The target is the curli assembly protein CsgC from Enterobacteriaceae.

Target sequence: MYTMVLLAALSNQIVFDAQQQGSVWTVVPQVLLAQDCECQIQVEAVRKGSSGNSNTRQRSQAHIKGNAPFQVSRLAINVEPGDDLIIKVSVSDGKTVNLTQQWSPPGTL

Starting nanobody, numbered sequentially along the chain: QVQLQESGGGLVQAGGSLRLSCAASGSISDGNLMGWYRQAPGKQREFVAISLRRITDYAGSVKGRFTISRDNAKNTVYLQMNSLEPEDTAVYYCNVNYNGRQYWGQGTQVTVSA

Computed backbone of the complex, before any changes:
């Protein structure tokens, strides 16, 4: 338990804080880096559903302080039954930092 | 719990092909995001490909050369890798999102020689 927590705090990672209220998902991607970074961040949301498809992409620059969670953005997305949604977050400094992680709402069986 | 088992890695010459497989245990369906990531020595794990029902996506460096597919009856995701290059050398990991958690396989080594 303690070893896993320490390892996670020392490794670069992207995690998603997600909450659902009704059909709306609020998703907050967070970046944890072991070092300071002048990083480019890209957030892409891909949605496919019966009423249509969308793909949005935003790029930004950020100074990310090492060893502290960095909140990328707050996404509020309405997800109807049968919709597919992927949120992809990429973080790069063009050198040693190059992270990508995706998130989707929990599936149903 | 979900267990993932990758297979299909190996040594191949540049220009060659490999097909990776990832078998998942448990009640995985096409509603669960599955994907492939890779990690070269000394580098961060990077995204390769993902599949979720009607959505597929690829890293720019592999688009057009790699194809992700699924056999949901076997709870298996595949990565067909064509036109392999030495820079594709890495340990390839399977990933699934299930019940709000991410699960990873132990990885399979792919080595592409010049």
């Amino acid at each position: 338990m303690y070893t896993m927590v320490l390892l996670a705090a020392l490794s670069n990672q992207i995690v998603f804080d997600a909450q659902q209220q009704g059909s709306v998902w609020t998703v907050v991607p967070q970046v944890l880096l072991a070092q300071d970074c002048e990083c480019q961040i890209q957030v892409e949301a891909v949605r496919k559903g019966s009423s249509g498809n969308s793909n949005t992409r935003q790029r930004s620059q950020a100074h990310i302080k090492g060893n502290a969670p960095f909140q990328v953005s707050r996404l509020a997305i309405n997800v109807e039954p049968g919709d597919d949604l992927i949120i992809k977050v990429s973080v790069s400094d063009g050198k040693t930092v190059n992270l990508t992680q995706q998130w989707s709402p929990p599936g149903t069986l | 719990q979900v267990q993932l088992q990758e297979s299909g890695g190996g040594l191949v010459q540049a220009g060659g092909s490999l097909r990776l497989s990832c078998a998942a245990s448990g009640s995985i369906s096409d509603g669960n995001l599955m994907g492939w990531y890779r990690q070269a020595p000394g580098k961060q794990r990077e995204f390769v490909a993902i599949s979720l029902r009607r959505i597929t996506d690829y890293a720019g460096s592999v688009k057009g050369r790699f194809t992700i597919s699924r056999d949901n009856a076997k709870n298996t995701v595949y990565l067909q890798m064509n036109s392999l290059e030495p820079e594709d050398t890495a340990v390839y990991y399977c990933n699934v999102n299930y019940n709000g958690r991410q699960y990873w396989g132990q990885g399979t080594q792919v080595t592409v020689s010049a």

All structures and outcomes here are computed, and none has been checked by experiment.

Q: Are the binder mutations Leu33 to Arg, Ile50 to Tyr, Arg54 to Thr and Gly100 to Ile together predicted to help or hurt the starting design, our first reference?

A: They hurt badly, leaving no reliable pose. In the reference, Leu33 and Ile50 lie against the target's Ile86 and Gln102, Arg54 forms a salt bridge with its Asp84, and Gly100 grazes its Pro106. Thr cannot keep that bridge, but no single mutation can be blamed. The reference stands.

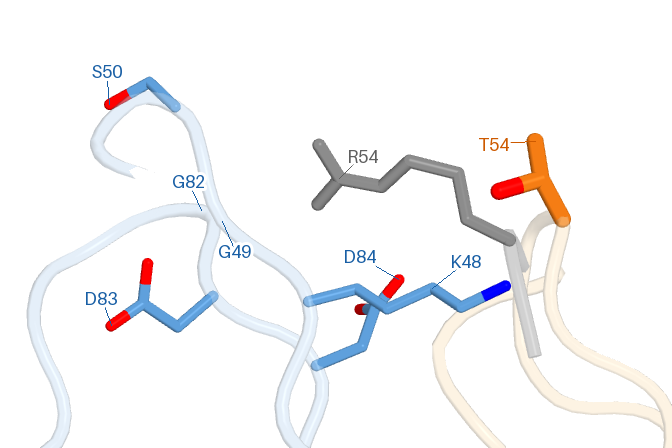
Arg54 to Thr laid onto the reference pose near Lys48, Gly82 and Asp84, with the old side chain gray, the new one orange and target residues blue. In every panel, a dashed line is a polar contact in that particular model; only those that persist from model to model count as bonds in the text.

Q: Is Asn95 to Met, in the binder's CDR3, expected to enhance or reduce affinity?

A: It is expected to enhance it, and this candidate becomes the reference. Asn95 only brushed the target's Gln101, Met makes no lasting contact, and binder residues Leu33 and Gln44 lose some packing. The contacts do not explain the gain.

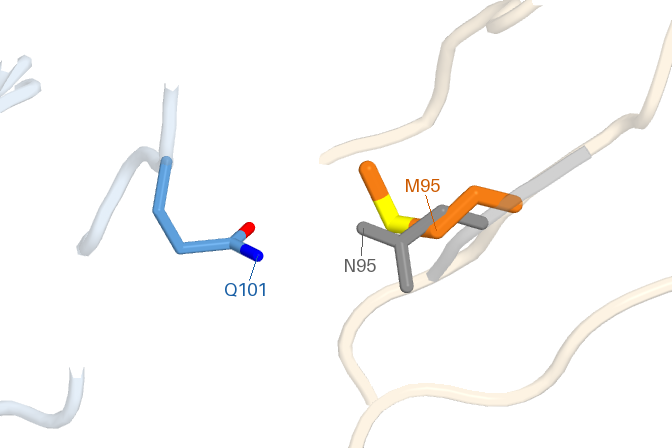
Asn95 to Met beside the target's Gln101.

Q: Could you check whether Asn99 to Gly, in CDR3, gives the target a stronger predicted partner?

A: No, an equivalent one, so the reference is kept. Asn99 had no stable contact to lose, and Gly just grazes the target's Pro106. The binder's Gln44 regains packing on the target's Asn12, to no evident benefit.

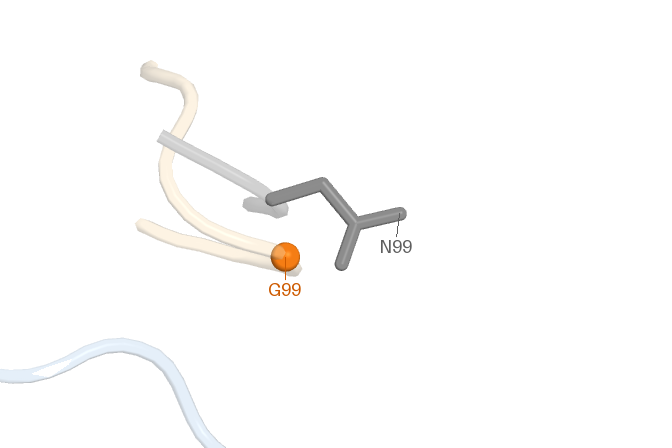
Asn99 to Gly, with no target residue close enough to draw.

Q: Would Leu52 to Tyr, in CDR2, give a better predicted binder?

A: Yes, a better one, which becomes the reference. Leu lay against the target's Asp84 and Ile86, whereas Tyr spans Leu85, Ile86, Ser104 and Pro105. The broad ring probably helps by covering both a strand and the neighboring loop, even though the binder's Leu33 and Ile50 lose touch with Ile86.

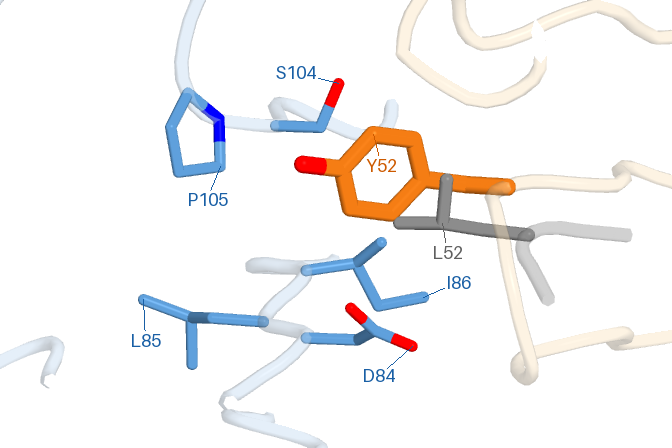
Leu52 to Tyr among the target's Asp84, Leu85, Ile86, Ser104 and Pro105.

Q: Does Leu33 to Phe, in CDR1, help or hurt predicted binding?

A: It hurts greatly and is dropped. Leu33 rests on the target's Ser104, but with Phe the complex cannot be placed with confidence. The site may be too tight for a rigid ring.

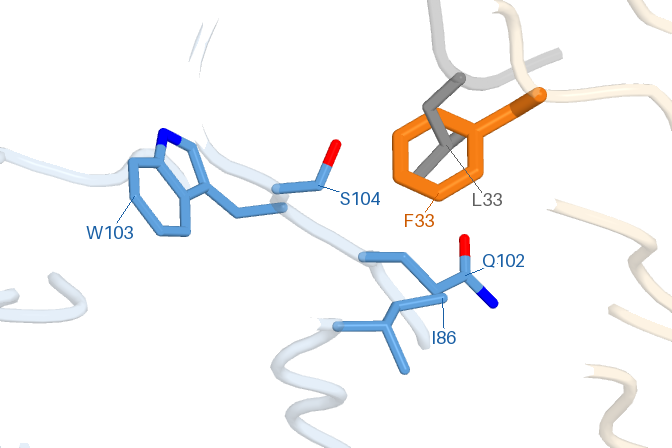
Leu33 to Phe near the target's Ile86, Gln102, Trp103 and Ser104.

Q: Should we expect Ile50 to Ser, in CDR2, to raise or lower affinity?

A: Expect a steep drop, so Ile stays. It sits against the target's Gln102, and with Ser no dependable pose emerges. A small polar side chain probably leaves a gap where Ile supplied nonpolar bulk.

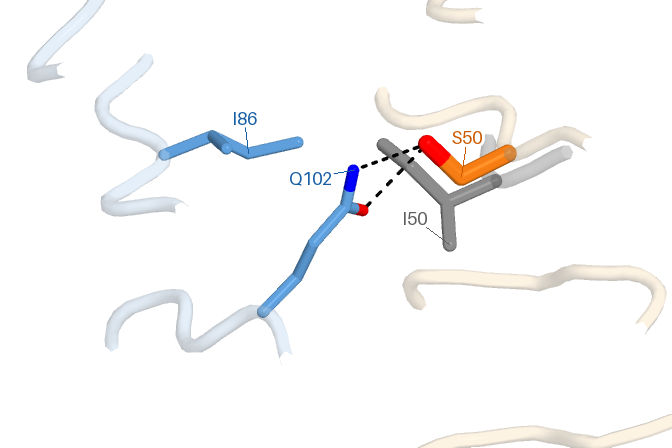
Ile50 to Ser near the target's Ile86 and Gln102.

Q: Do Tyr52 to Phe, Arg53 to Lys, Arg54 to Tyr and Tyr58 to Trp, all in CDR2, make a stronger predicted partner?

A: No, a weaker one, and the reference holds. Phe52 trades the target's Pro105 for Asp84, Lys53 keeps the salt bridge to Asp84, and Trp58 loses a faint contact with Lys88. Tyr54 hydrogen-bonds to the target's Lys48 but gives up Arg's bridge to Asp84 and its backbone bonds. The pose shifts, and the binder's Ile55 loses much of its packing. Position 54 is a plausible cause, though it is not isolated here.

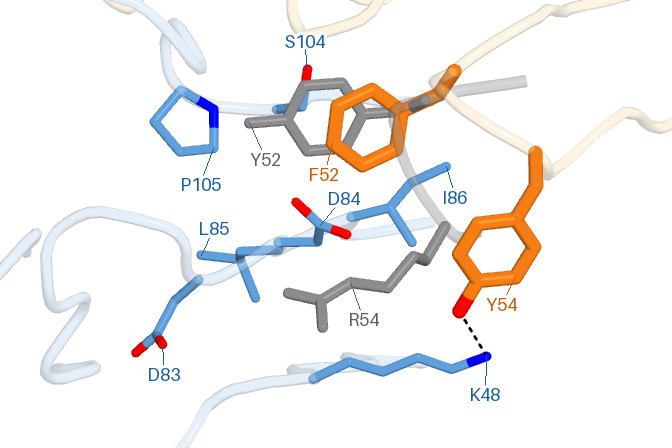
Tyr52 to Phe and Arg54 to Tyr near the target's Lys48, Asp84, Ile86 and Pro105.

Q: Would ordering Arg53 to Asn, in CDR2, get us a better binder by prediction?

A: No, a worse one, so Arg stays. Asn still touches the target's Asp84, but a hydrogen bond replaces the salt bridge, and the binder's Tyr52 and Ile55 each lose a contact. Positive charge appears to matter beside this carboxylate.

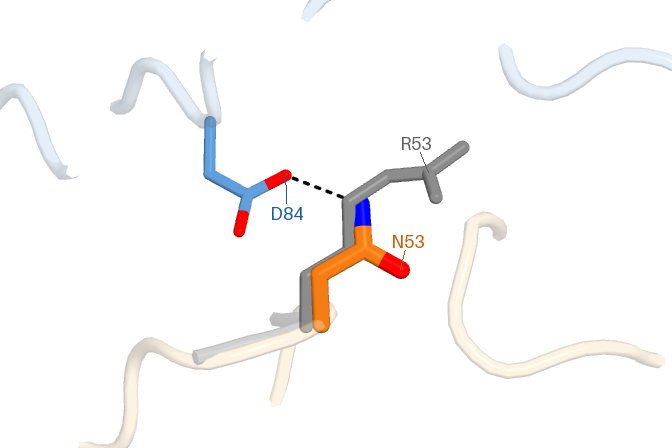
Arg53 to Asn beside the target's Asp84.

Q: Is Arg54 to Tyr on its own predicted to help or hurt?

A: It hurts severely, yields no trustworthy pose and is discarded. Arg54 pairs with the target's Asp84 and hydrogen-bonds to the backbone at Lys48 and Gly82, a network that neutral Tyr is unlikely to reproduce. Why Tyr did less harm alongside the three other CDR2 mutations is unclear.

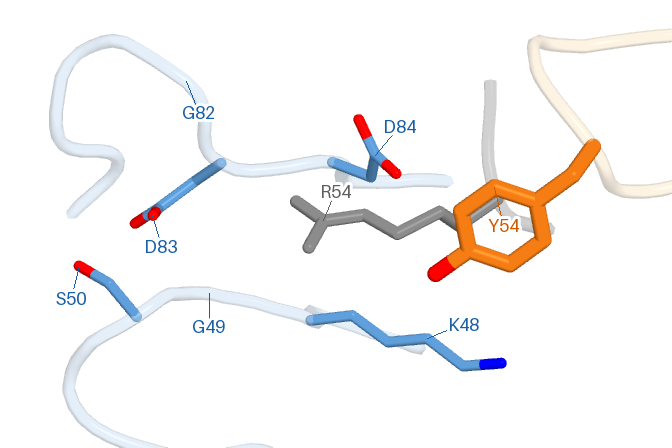
Arg54 to Tyr near the target's Lys48, Gly82 and Asp84.

Q: Is Arg53 to Pro expected to be affinity-enhancing or affinity-reducing?

A: It is expected to be strongly reducing, and the reference is unchanged. No convincing pose remains. Like Asn, Pro removes the charge facing the target's Asp84, and its constrained backbone may also distort CDR2, which would explain the larger loss.

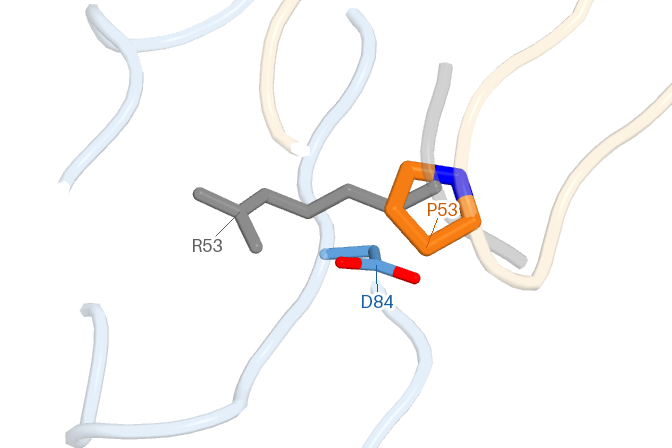
Arg53 to Pro beside the target's Asp84.

Q: Could you check whether Leu33 to Tyr offers the target a stronger modelled partner?

A: No, a far weaker one, so Leu stays. Its contact with the target's Ser104 gives way to an uncertain pose, as with Phe. The added hydroxyl rescues nothing, which suggests that ring bulk is the problem.

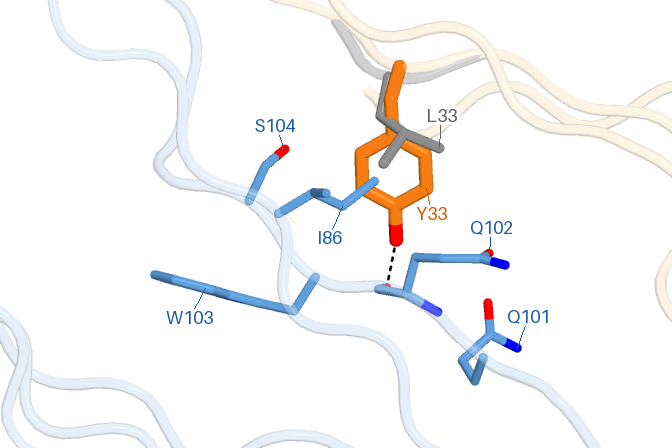
Leu33 to Tyr near the target's Ile86, Gln102, Trp103 and Ser104.

Q: Would Gly31 to Ile, in CDR1, give a better predicted binder?

A: No, a much worse one, with no reliable pose, so Gly is kept. It only skims the target's Pro105 and Gly107, and such light contacts do not explain the loss. The loop may need a backbone shape that branched Ile adopts poorly.

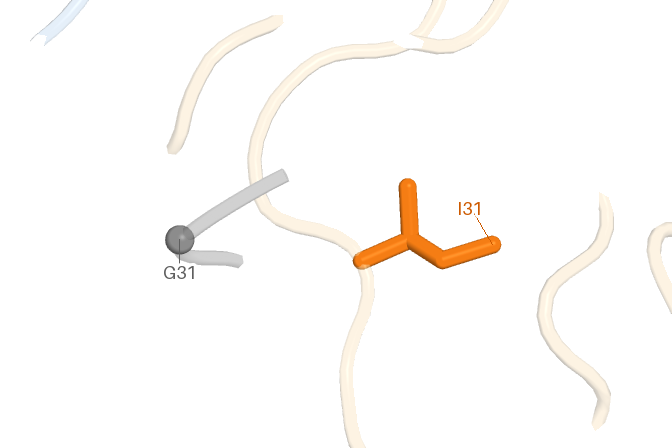
Gly31 to Ile laid onto the reference pose, with no target residue close enough to draw.

Q: Does changing the binder's Gln102 to His, in CDR3, help or hurt in the model?

A: It helps, and this candidate becomes the reference. Gln hydrogen-bonded to the target's Gln101, and His keeps that bond while also packing against the residue. The flat, polar ring probably adds contact surface without sacrificing a partner for the amide.

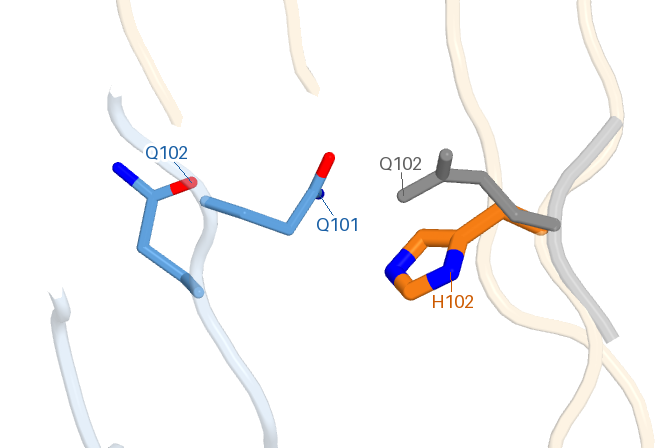
The binder's Gln102 to His near the target's Gln101 and Gln102.

Q: Is Leu33 to Pro expected to enhance or reduce affinity?

A: It is expected to reduce it sharply and is not kept. Leu now touches the target's Gln102 and Ser104, while Pro reaches only Ser104. The binder's Phe47 and Tyr52 also lose packing, and its Asp57 comes near the like-charged Glu44 of the target. With rings also faring poorly, this site seems to need Leu's particular size and shape.

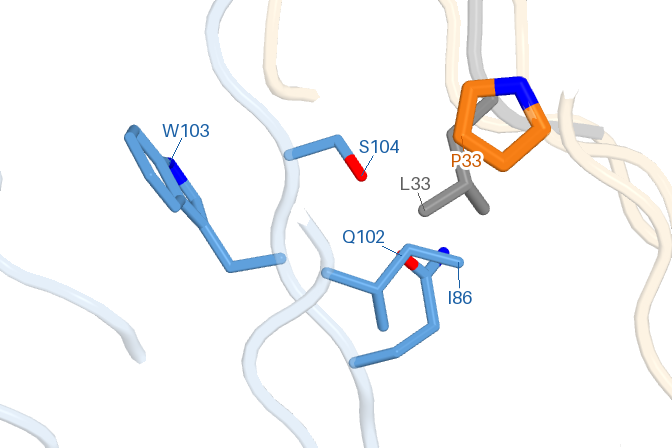
Leu33 to Pro near the target's Ile86, Gln102, Trp103 and Ser104.

Q: Do the binder mutations Ile50 to Phe, Tyr52 to Met, Gly100 to Lys and His102 to Asn make a stronger predicted partner?

A: No, a far weaker one that lacks a credible pose, and the reference stands. The candidate replaces two rings that had each brought a gain, and adds bulk beside the target's Gln102 and Pro106. Any of these could contribute.

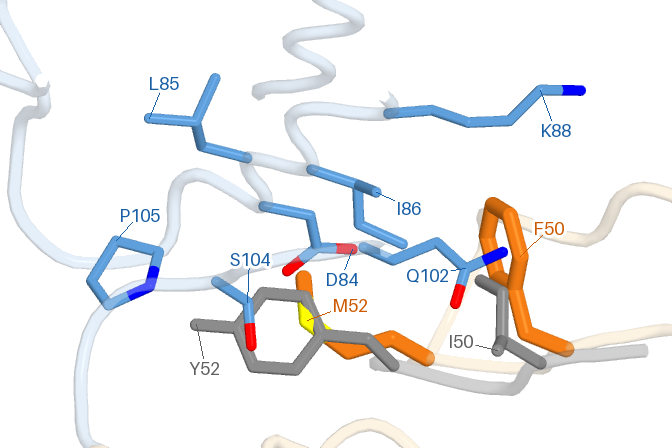
Tyr52 to Met and Ile50 to Phe near the target's Leu85, Ile86, Gln102 and Ser104.

Q: Would ordering Ile55 to Glu, in CDR2, get us a better binder by prediction?

A: No, a far worse one that cannot be placed reliably, so Ile stays. It nestles among the target's Val46, Lys48, Asp84, Leu85 and Ile86. Glu would put a charge on this partly hydrophobic patch and close to Asp84, which probably outweighs any attraction to Lys48.

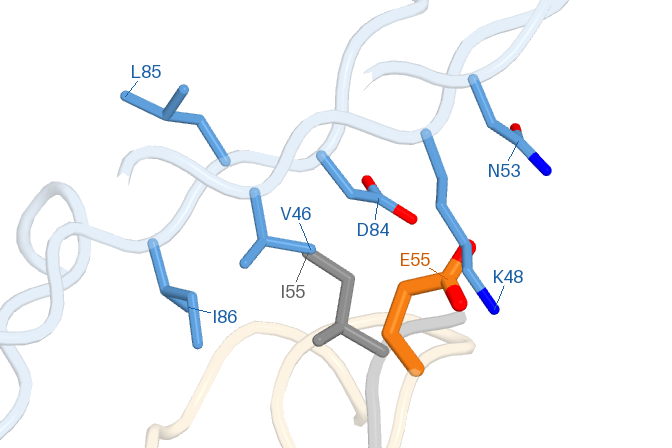
Ile55 to Glu laid onto the reference pose near the target's Val46, Lys48, Asp84 and Ile86.

Q: Are Ser27 to Ala and Ile28 to Val in CDR1, Thr56 to Ile in CDR2 and Asn99 to Gly in CDR3 together predicted to help or hurt?

A: They help, and all four enter the reference. None of these positions holds the target steadily before or after, though Gly99 grazes its Pro106. Elsewhere, Leu33 regains the target's Ile86, Asn97 hydrogen-bonds to the backbone of its Ser104, and His102 reaches its Phe16. The loops may settle more favorably, but no one mutation earns the credit, and Gly99 alone was neutral earlier.

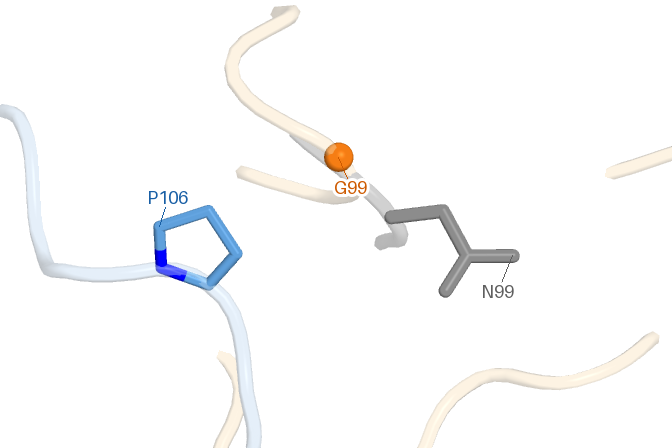
Asn99 to Gly near the target's Pro106.

Q: Are the binder mutations Leu33 to Ala, Tyr52 to Leu, Met95 to Asn and His102 to Gln expected to raise or lower affinity?

A: They are expected to lower it greatly, and none is kept. Ala33 loses the target's Ile86 and Gln102, Leu52 loses Leu85 and Ser104, and Asn95 loses faint contacts with Gln101 and Gln102. The binder's Gln102 keeps its hydrogen bonds but not the packing on the target's Phe16 and Gln101. Three earlier gains are undone at once, so Ala's share is unknown.

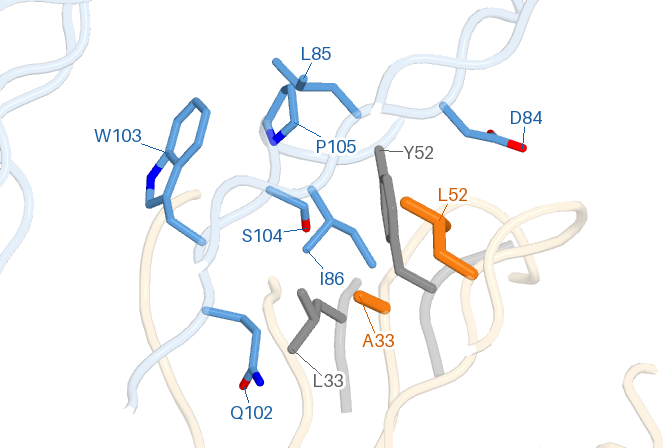
Tyr52 to Leu and Leu33 to Ala near the target's Leu85, Ile86, Gln102 and Ser104.

Q: Could you check whether the binder mutations Leu33 to Phe, Tyr52 to Arg, Asp57 to Asn and Asn97 to Gln give a stronger predicted partner?

A: No, a much weaker one without a dependable pose, and the reference holds. Phe33 was already very damaging alone. The others put at risk Tyr52's broad packing, Asp57's salt bridge to the target's Lys88 and Asn97's hydrogen bonds to its Ser104, but their separate effects are unknown.

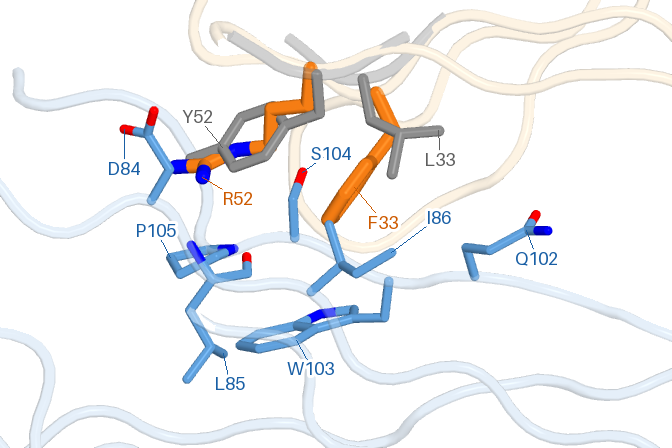
Tyr52 to Arg and Leu33 to Phe laid onto the reference pose near the target's Asp84, Ile86, Gln102 and Ser104.

The best design carries Ser27 to Ala, Ile28 to Val, Leu52 to Tyr, Thr56 to Ile, Asn95 to Met, Asn99 to Gly and Gln102 to His. It is predicted to bind far better than the start, with a confidently modelled interface.

Final sequence: QVQLQESGGGLVQAGGSLRLSCAASGAVSDGNLMGWYRQAPGKQREFVAISYRRIIDYAGSVKGRFTISRDNAKNTVYLQMNSLEPEDTAVYYCMVNYGGRHYWGQGTQVTVSA

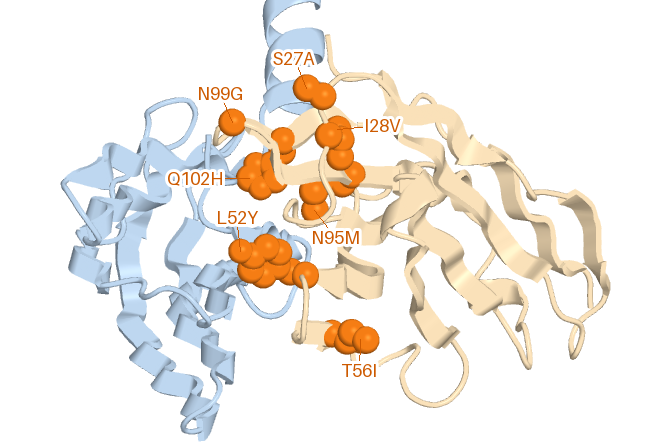
The whole final complex, with the target pale blue, the binder pale orange and side chains that differ from the start as orange spheres.

For this target, the predictions favor positive charge at binder positions 53 and 54 facing the target's Asp84, with Arg54 also bonding to the nearby backbone. They favor hydrophobic Ile55 on the patch around Val46 and Ile86, and a Tyr52 ring reaching from Ile86 to Ser104. Medium aliphatic side chains, Leu33 and Ile50, suit the surface around the target's Gln102, and the polar ring of His102 suits its Gln101. Met95 is favored for reasons the contacts leave open.

Binder residues Tyr37 and Phe47 along the target's Thr100 to Gln102, Asp57 at its Lys88 and Asn97 at its Ser104 complete the interface, though none is tested alone. The predictions disfavor aromatic rings or Pro at binder position 33, Ser at 50, loss of charge at 53 or 54, an acid at 55, and Ile in place of Gly31.